# Side-chain changes in a minibinder against 7,8-dihydroneopterin aldolase

The surface that this binder covers on 7,8-dihydroneopterin aldolase is a patch of β-strands, flanked by helical residues and by loops from further along the chain. The binder, 77 residues long, lays two helices across it. Every structure here is computed and every binding outcome is inferred from those structures, with nothing measured.

Target sequence: MDRITLTGVTAVGHHGVFDFERREGQPFVVDAVLYLDFAKAAESDDVRDTAHYGEVAQRITEWISGEPLNLIEALAVRIADSLLSEFRLEAVDVTVHKPQAPIEVPFGDVAVSVHRTRSDRRRDNADRDSSDRDNGERPAQGEAA

Starting binder sequence: SRELEEAIRILRRKLRRQEELARKLEEQIRRLEESGDDSEFVRAIIANLREALRLVKRYIRRVRDQIEGLEEELRAQ

Predicted structure:
Amino acid sequence: MDRITLTGVTAVGHHGVFDFERREGQPFVVDAVLYLDFAKAAESDDVRDTAHYGEVAQRITEWISGEPLNLIEALAVRIADSLLSEFRLEAVDVTVHKPQAPIEVPFGDVAVSVHRTRSDRRRDNADRDSSDRDNGERPAQGEAA
Amino acid sequence: SRELEEAIRILRRKLRRQEELARKLEEQIRRLEESGDDSEFVRAIIANLREALRLVKRYIRRVRDQIEGLEEELRAQ
């Protein structure tokens, strides 16, 4: 399947369980692979027929710098689902790197990767709707400046 | 010892990755500054990238200090 690759989207985030992580922040690095059929965009030469990778990068940045989470697993899933929800993607791979993670032994890097598909999202929404009649709460969505 | 040598190798690889990240952040900041876009939105992006760069450079120093300490310990053996 055709794909767009974004590598190294970097921003300061405050994710983690330690007080100093929440207070001081640290750089997080995100890679994303966007799976979509862009044959029409290749023919039309029209950005409206593809995923605008500049907007995707901005959305990733907003998640990194947004509301703190405890786990980078949660961040990775939320970024992936956000991209699937807001862009016309068939699937997405998201990798979140936390190179400065507070680990007491020598290490090179720590990262988590998720693969999410349009059908995964549809299944999750169906489960939520069937179990939630009056809960109108949705995750907060970032807005571009 | 082999344990010290392995730790040094791991930290040197981390150091190279962090140095590459710093270089990429510097280039990204430069491109944005050269773009001529002086909006509050772009200025906020540049500010966040500069803070990320500062944190990366501080970490690079810490990792270099760790490597130097292990190398000194290795030489003492």

Binder helix 1 runs from target loop residues Pro106, Phe107 and Gly108 to strand residues Val29 and Thr10. Helix 2 crosses the target's strands at Ala11, Val12, Gln26 and Pro27, and also reaches its Glu24, Gln58, Ser65 and Gln100. Each mutant is made from, and compared with, the reference: the best design so far, initially the starting binder.

## p.Lys14His, p.Phe41Asn, p.Asn48Tyr and p.Val56Leu

If these four changes are applied to the binder, predicted binding falls sharply. In the reference, binder Lys14 hydrogen-bonds to the backbone of target Phe107, and binder Asn48 to target Ser65 and the Val12 backbone. Binder Phe41 and Val56 rest against target Gln58 and Pro27, respectively.

The mutant cannot be placed reliably on the target. Histidine may lack lysine's reach, and tyrosine may be too large for asparagine's place, but no single change can be blamed. The reference stays.

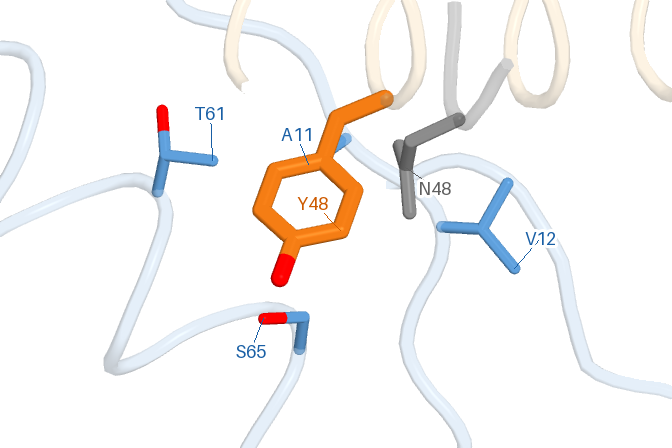
The p.Asn48Tyr change, with the old side chain in gray, the new one in orange, and target Ala11, Val12, Thr61 and Ser65 in blue. Dashes in these pictures mark polar contacts in a single prediction; a bond that most other predictions lack is treated as absent in the text.

## p.Arg17Tyr, p.Ala52Ser, p.Leu55Asp and p.Val56His

When these changes enter the reference, modelled binding declines steeply. Binder Leu55 originally lies against target Val12, Gln26 and Pro27, with its backbone hydrogen-bonded to target Gln100. Binder Val56 shares the proline, while binder Arg17 and Ala52 only graze the target.

No dependable binding arrangement emerges. Burying aspartate's charge where leucine meets valine and proline is a plausible cost, though the other changes may contribute. None is kept.

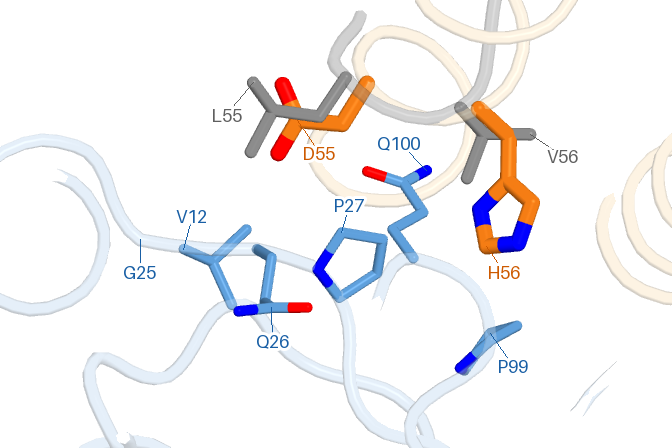
The p.Leu55Asp and p.Val56His changes, with target Val12, Gln26, Pro27 and Gln100.

## p.Lys14Trp, p.Arg17Asn, p.Leu25Thr and p.Leu55Ala

The model's output for this set is greatly impaired binding. Tryptophan lacks the flexible amino group that binder Lys14 offers the backbone of target Phe107. Shortening binder Leu25 and Leu55 takes away nonpolar surface that meets target Thr10 and Val12, respectively, whereas binder Arg17 has little contact to lose.

The mutant's position on the target is uncertain, so these are only possible causes. The starting design remains the reference.

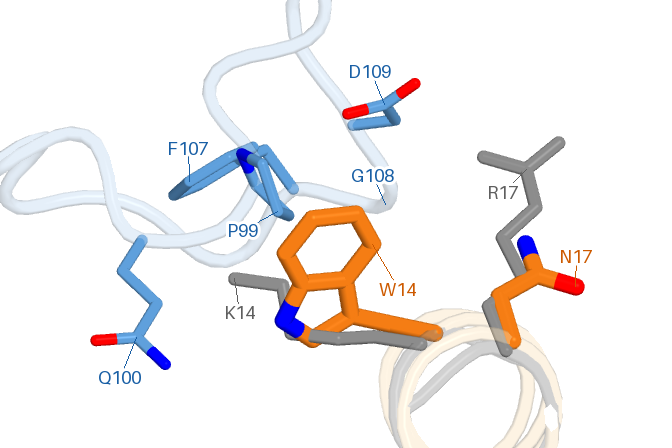
The p.Lys14Trp and p.Arg17Asn changes laid onto the earlier design's pose, with target Pro99, Gln100, Phe107, Gly108 and Asp109.

## p.Phe41Arg

If p.Phe41Arg is applied, binding is predicted to go up. Binder Phe41, early in helix 2, leans on Gln58 in a target helix, while the new arginine only brushes it.

The contacts do not explain the gain. Perhaps a charged, water-friendly side chain suits this edge of the interface better than an aromatic ring. This mutant becomes the reference.

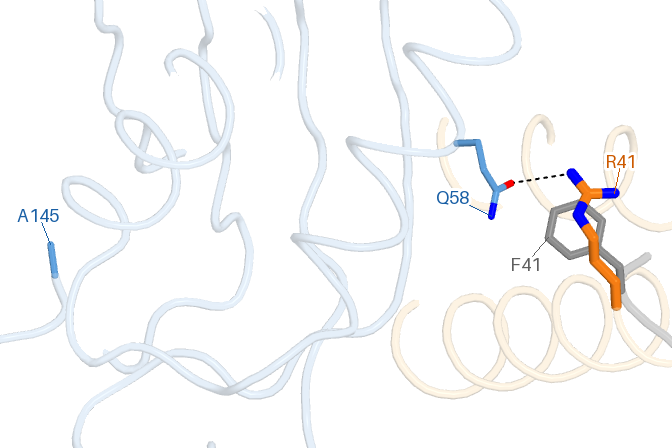
The p.Phe41Arg change, with target Gln58 and Ala145.

## p.Ile10Glu, p.Arg17Ala, p.Leu21Tyr and p.Glu51Ala

When this group is introduced, predicted binding drops far below that of the reference. Beforehand, binder Ile10 sits against target Pro106 and Phe107, and binder Glu51 against target Val12. Binder Leu21 lies by target Val29, and binder Arg17 skims target Gly108 and Asp109.

The model finds no trustworthy placement afterward. Glutamate at position 10 would bring a charge to a nonpolar stretch of loop, but its effect is not isolated. The changes are dropped.

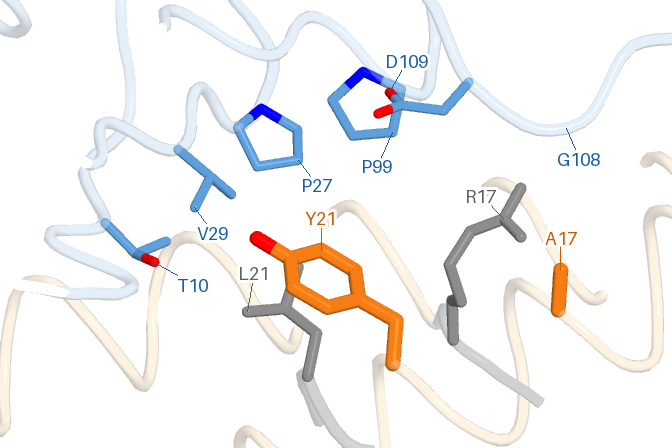
The p.Leu21Tyr and p.Arg17Ala changes, with target Thr10, Val29, Pro99, Gly108 and Asp109.

## p.Glu27Ala, p.Gln28Asn, p.Val42Thr and p.Val56Thr

For these changes, the model returns improved binding. Binder positions 27, 28 and 42 have no lasting contact with the target before or after. At position 56, valine's contact with target Pro27 gives way to a hydrogen bond from threonine to target Gln100. Threonine keeps valine's branched shape but replaces a methyl group with a hydroxyl.

Other contacts shift too. Binder Gln18 gains a hydrogen bond to target Gln100, the backbone of binder Leu55 loses its own, and binder Ala52 settles against target Pro27. Thr56 is a plausible contributor, but the changes are not tested separately. All four pass into the new reference.

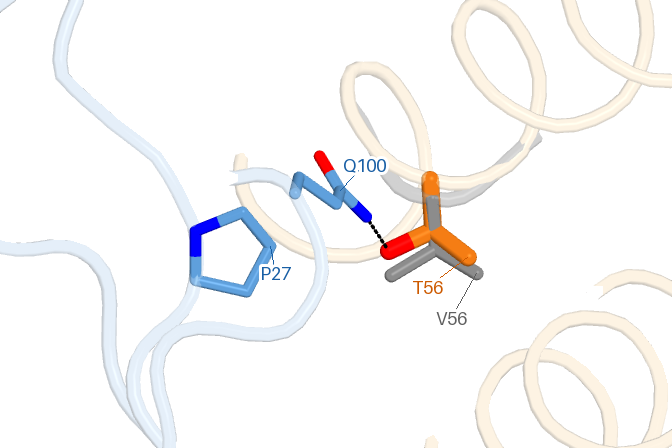
The p.Val56Thr change, with target Pro27 and Gln100.

## p.Leu21Trp

If binder Leu21 becomes tryptophan, computed binding goes down. The leucine, on helix 1, makes only light contact with target Thr10 and Val29, whereas tryptophan presses against target Val29 and Pro99.

More contact need not mean a better fit: the large, rigid ring may disturb how the rest of the helix sits. Leucine is retained.

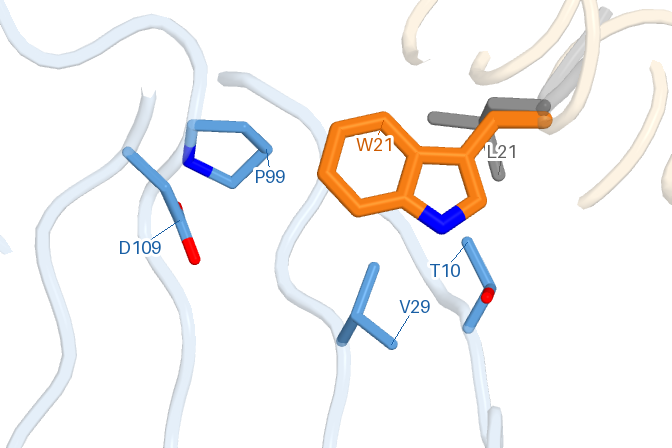
The p.Leu21Trp change, with target Thr10, Val29, Pro99 and Asp109.

## p.Ile45Phe

When p.Ile45Phe is introduced, predicted binding holds about steady. Binder Ile45, on helix 2, just reaches target Gln58, while phenylalanine lies against target Thr61. The new contact brings no clear benefit, which suggests that this spot adds little to the interface. The reference keeps isoleucine.

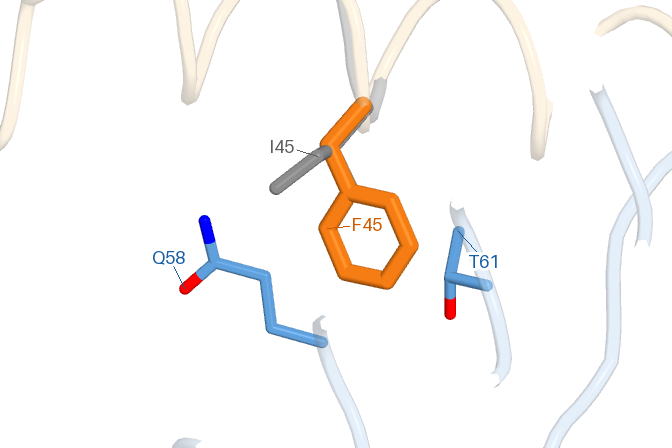
The p.Ile45Phe change, with target Gln58 and Thr61.

## p.Arg17Asp, p.Leu25Ile, p.Asn48Glu and p.Tyr59Gln

The prediction for this mutant is much weaker binding. Binder Asn48 fits against target Ala11 and Val12 and hydrogen-bonds to the Val12 backbone and Ser65, but glutamate keeps only a faint contact with that valine. It is longer, charged and without an amide to donate hydrogen bonds, which may explain part of the loss.

Binder positions 17 and 25 also lose touch with the target, and binder Lys14 loses its hydrogen bond to target Phe107. Binder Gln59 still meets target Gln100, as tyrosine does. With both helices affected, the cause may be shared, and the set is discarded.

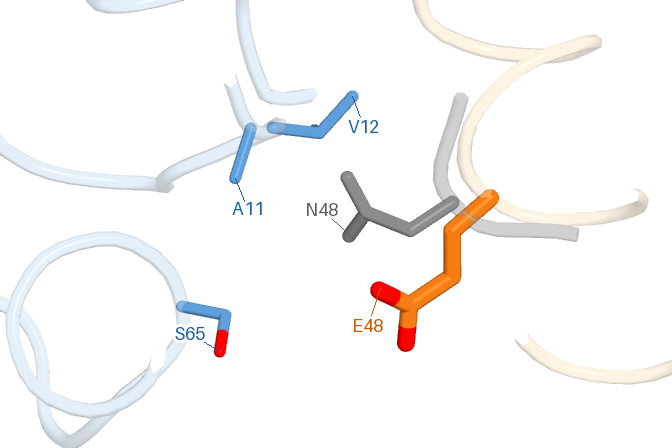
The p.Asn48Glu change, with target Ala11, Val12 and Ser65.

## p.Glu72Arg

If p.Glu72Arg is applied, binding is expected to stay roughly flat. Binder position 72 lies near the end of helix 2, where neither side chain engages the target. Even a charge reversal seems to matter little here, and it is not carried forward.

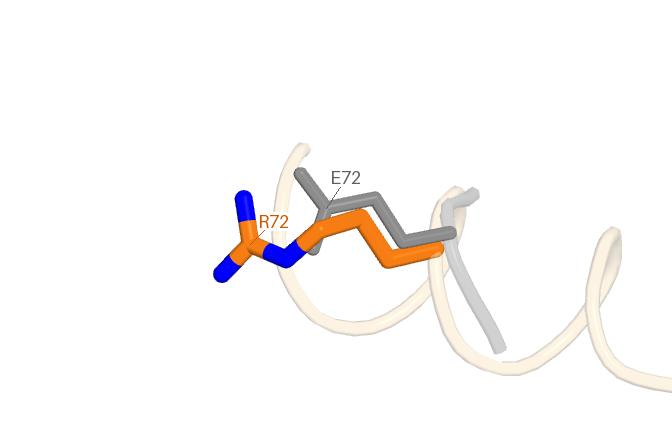
The p.Glu72Arg change, with no target residue close enough to draw.

## p.Lys14Phe, p.Asn48Ile, p.Leu55Ser and p.Tyr59Gln

When these changes are made together, modelled binding declines severely. In the current reference, binder Lys14 hydrogen-bonds to the backbones of target Pro99 and Phe107, and binder Asn48 to target Val12 and Ser65. Phenylalanine and isoleucine side chains can form no such bonds. Serine offers target Val12 and Pro27 far less nonpolar surface than binder Leu55 does, and binder position 59 loses the ring beside target Gln100.

Without a reliable model of the mutant complex, these explanations remain inferences. The reference is unchanged.

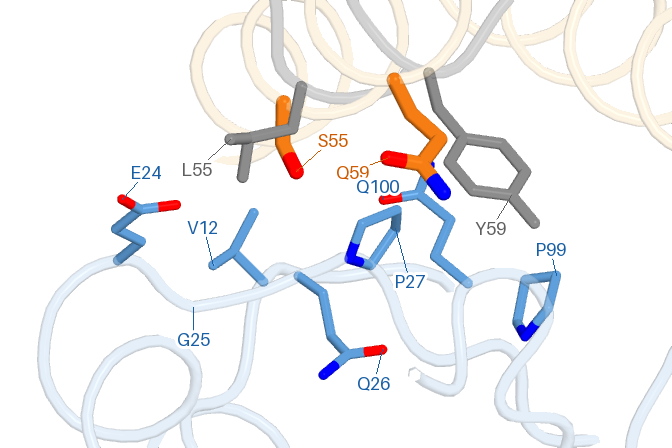
The p.Leu55Ser and p.Tyr59Gln changes, with target Val12, Gln26, Pro27 and Gln100.

## p.Arg50Lys

The model's output for p.Arg50Lys is essentially unaltered binding. Although binder position 50 lies among the interface residues of helix 2, neither arginine nor lysine holds a contact with the target, and the positive charge is preserved. Arg50 stays.

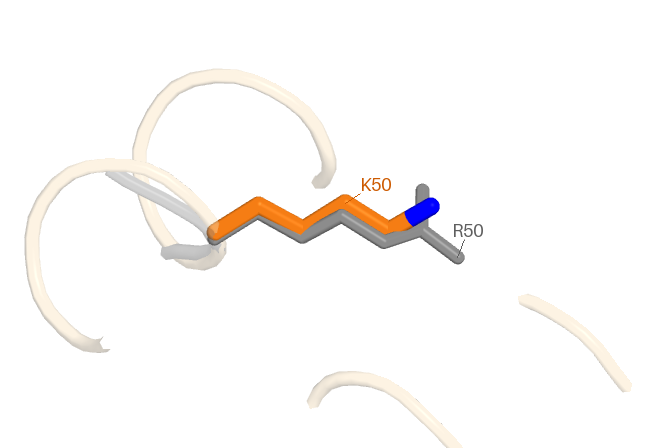
The p.Arg50Lys change, with no target residue near enough to show.

## p.Asn48Ile

If p.Asn48Ile is applied alone, predicted binding falls a long way. The binder's isoleucine still rests on target Ala11, but the close fit with target Val12 is gone, as are the hydrogen bonds to that residue's backbone and to target Ser65. Far away on helix 1, binder Ala7 loses its contact with target Pro106.

This mutant isolates position 48. The two side chains are broadly similar in size, so the loss probably reflects the missing amide, perhaps along with isoleucine's branching. Asparagine is kept.

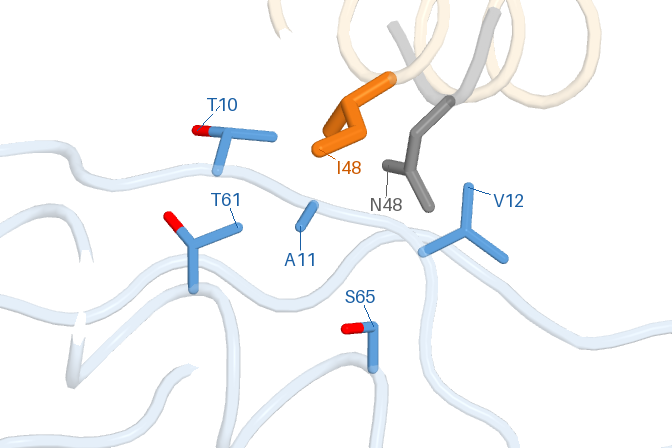
The p.Asn48Ile change, with target Thr10, Ala11, Val12, Thr61 and Ser65.

## p.Arg17Lys

When lysine replaces binder Arg17, computed binding hardly moves. The arginine's glancing contact with target Gly108 and Asp109 disappears, apparently at little cost. Despite the opposite charges, the reference shows no salt bridge to that aspartate, so there may be little to lose. The change is not adopted.

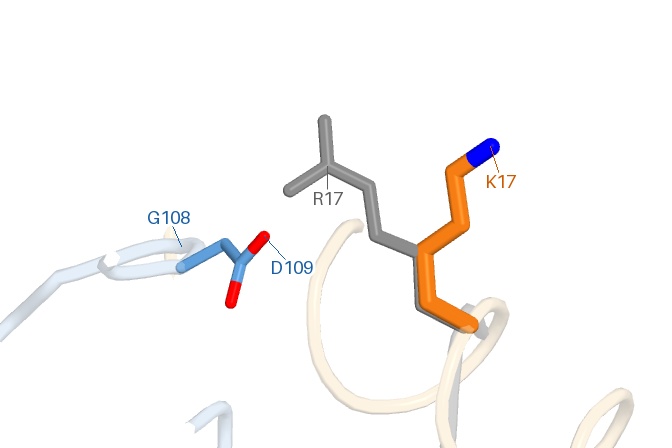
The p.Arg17Lys change, with target Gly108 and Asp109.

## p.Asn48Gly

For p.Asn48Gly, the model reports impaired binding. Glycine leaves only a marginal contact with target Val12, giving up asparagine's hydrogen bonds and its fit against target Ala11. Binder Ala52 also comes away from target Pro27.

The loss is smaller than with isoleucine. One reading is that both lack the amide, while isoleucine also puts an ill-fitting shape in its place. The reference retains Asn48.

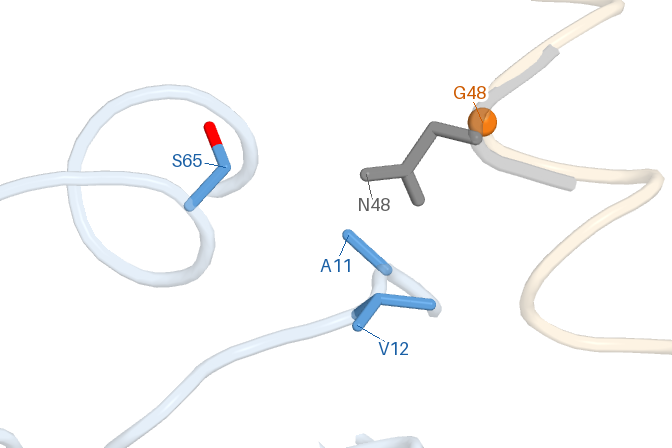
The p.Asn48Gly change, with target Ala11, Val12 and Ser65.

## p.Ile45Val

If binder Ile45 is shortened to valine, predicted binding stays about level. The slight contact with target Gln58 vanishes. Since neither the larger phenylalanine nor the smaller valine makes a clear difference, this position appears tolerant of nonpolar side chains of various sizes. Isoleucine remains.

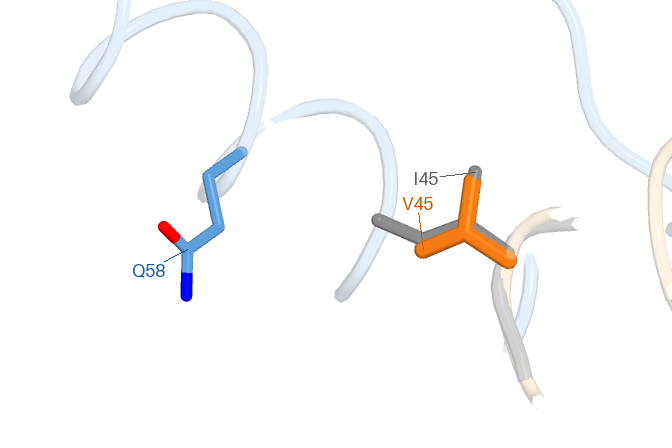
The p.Ile45Val change, with target Gln58.

## The resulting design

The best design overall carries p.Phe41Arg together with p.Glu27Ala, p.Gln28Asn, p.Val42Thr and p.Val56Thr. Its predicted binding is far better than the starting binder's, and its interface is modelled with confidence.

Final binder sequence: SRELEEAIRILRRKLRRQEELARKLEANIRRLEESGDDSERTRAIIANLREALRLTKRYIRRVRDQIEGLEEELRAQ

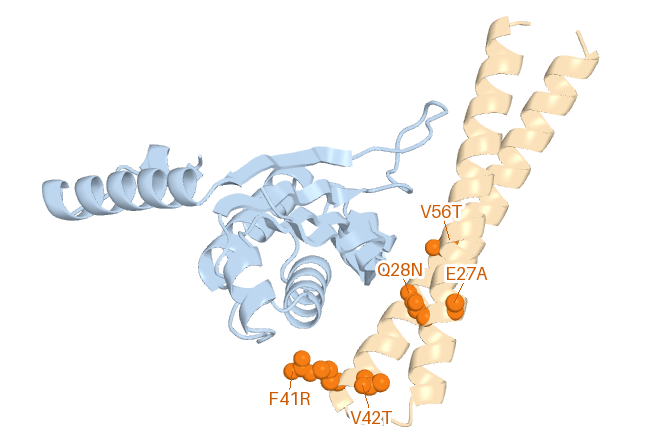
The whole final complex, with the target in pale blue, the binder in pale orange, and side chains that differ from the start as orange spheres.

## What this target wants from a binder

The predictions most clearly favor asparagine at binder position 48, a short, neutral amide that hydrogen-bonds to target Ser65 and the Val12 backbone. On the less direct evidence of combined changes, they favor binder Lys14 reaching the backbones of target Pro99 and Phe107, and a small hydroxyl side chain, Thr56, joining binder Gln18 at target Gln100.

Around these polar contacts, the favored design keeps nonpolar ones: binder Ala7, Ile10 and Leu11 on target Pro106, binder Leu25 on target Thr10, and binder Ala52 and Leu55 over the target's Val12 and Pro27 patch. Binder Glu51 and Tyr59 border that patch, and binder Arg58, never varied, forms a salt bridge with target Glu24. Arginine is preferred to phenylalanine at binder position 41, while positions 17, 45, 50 and 72 tolerate the single changes tried.

The predictions argue against replacing binder Asn48 or putting tryptophan at position 21. More tentatively, they also disfavor ring side chains at binder position 14, negative charge at 10 or 55, and shrinking Leu55.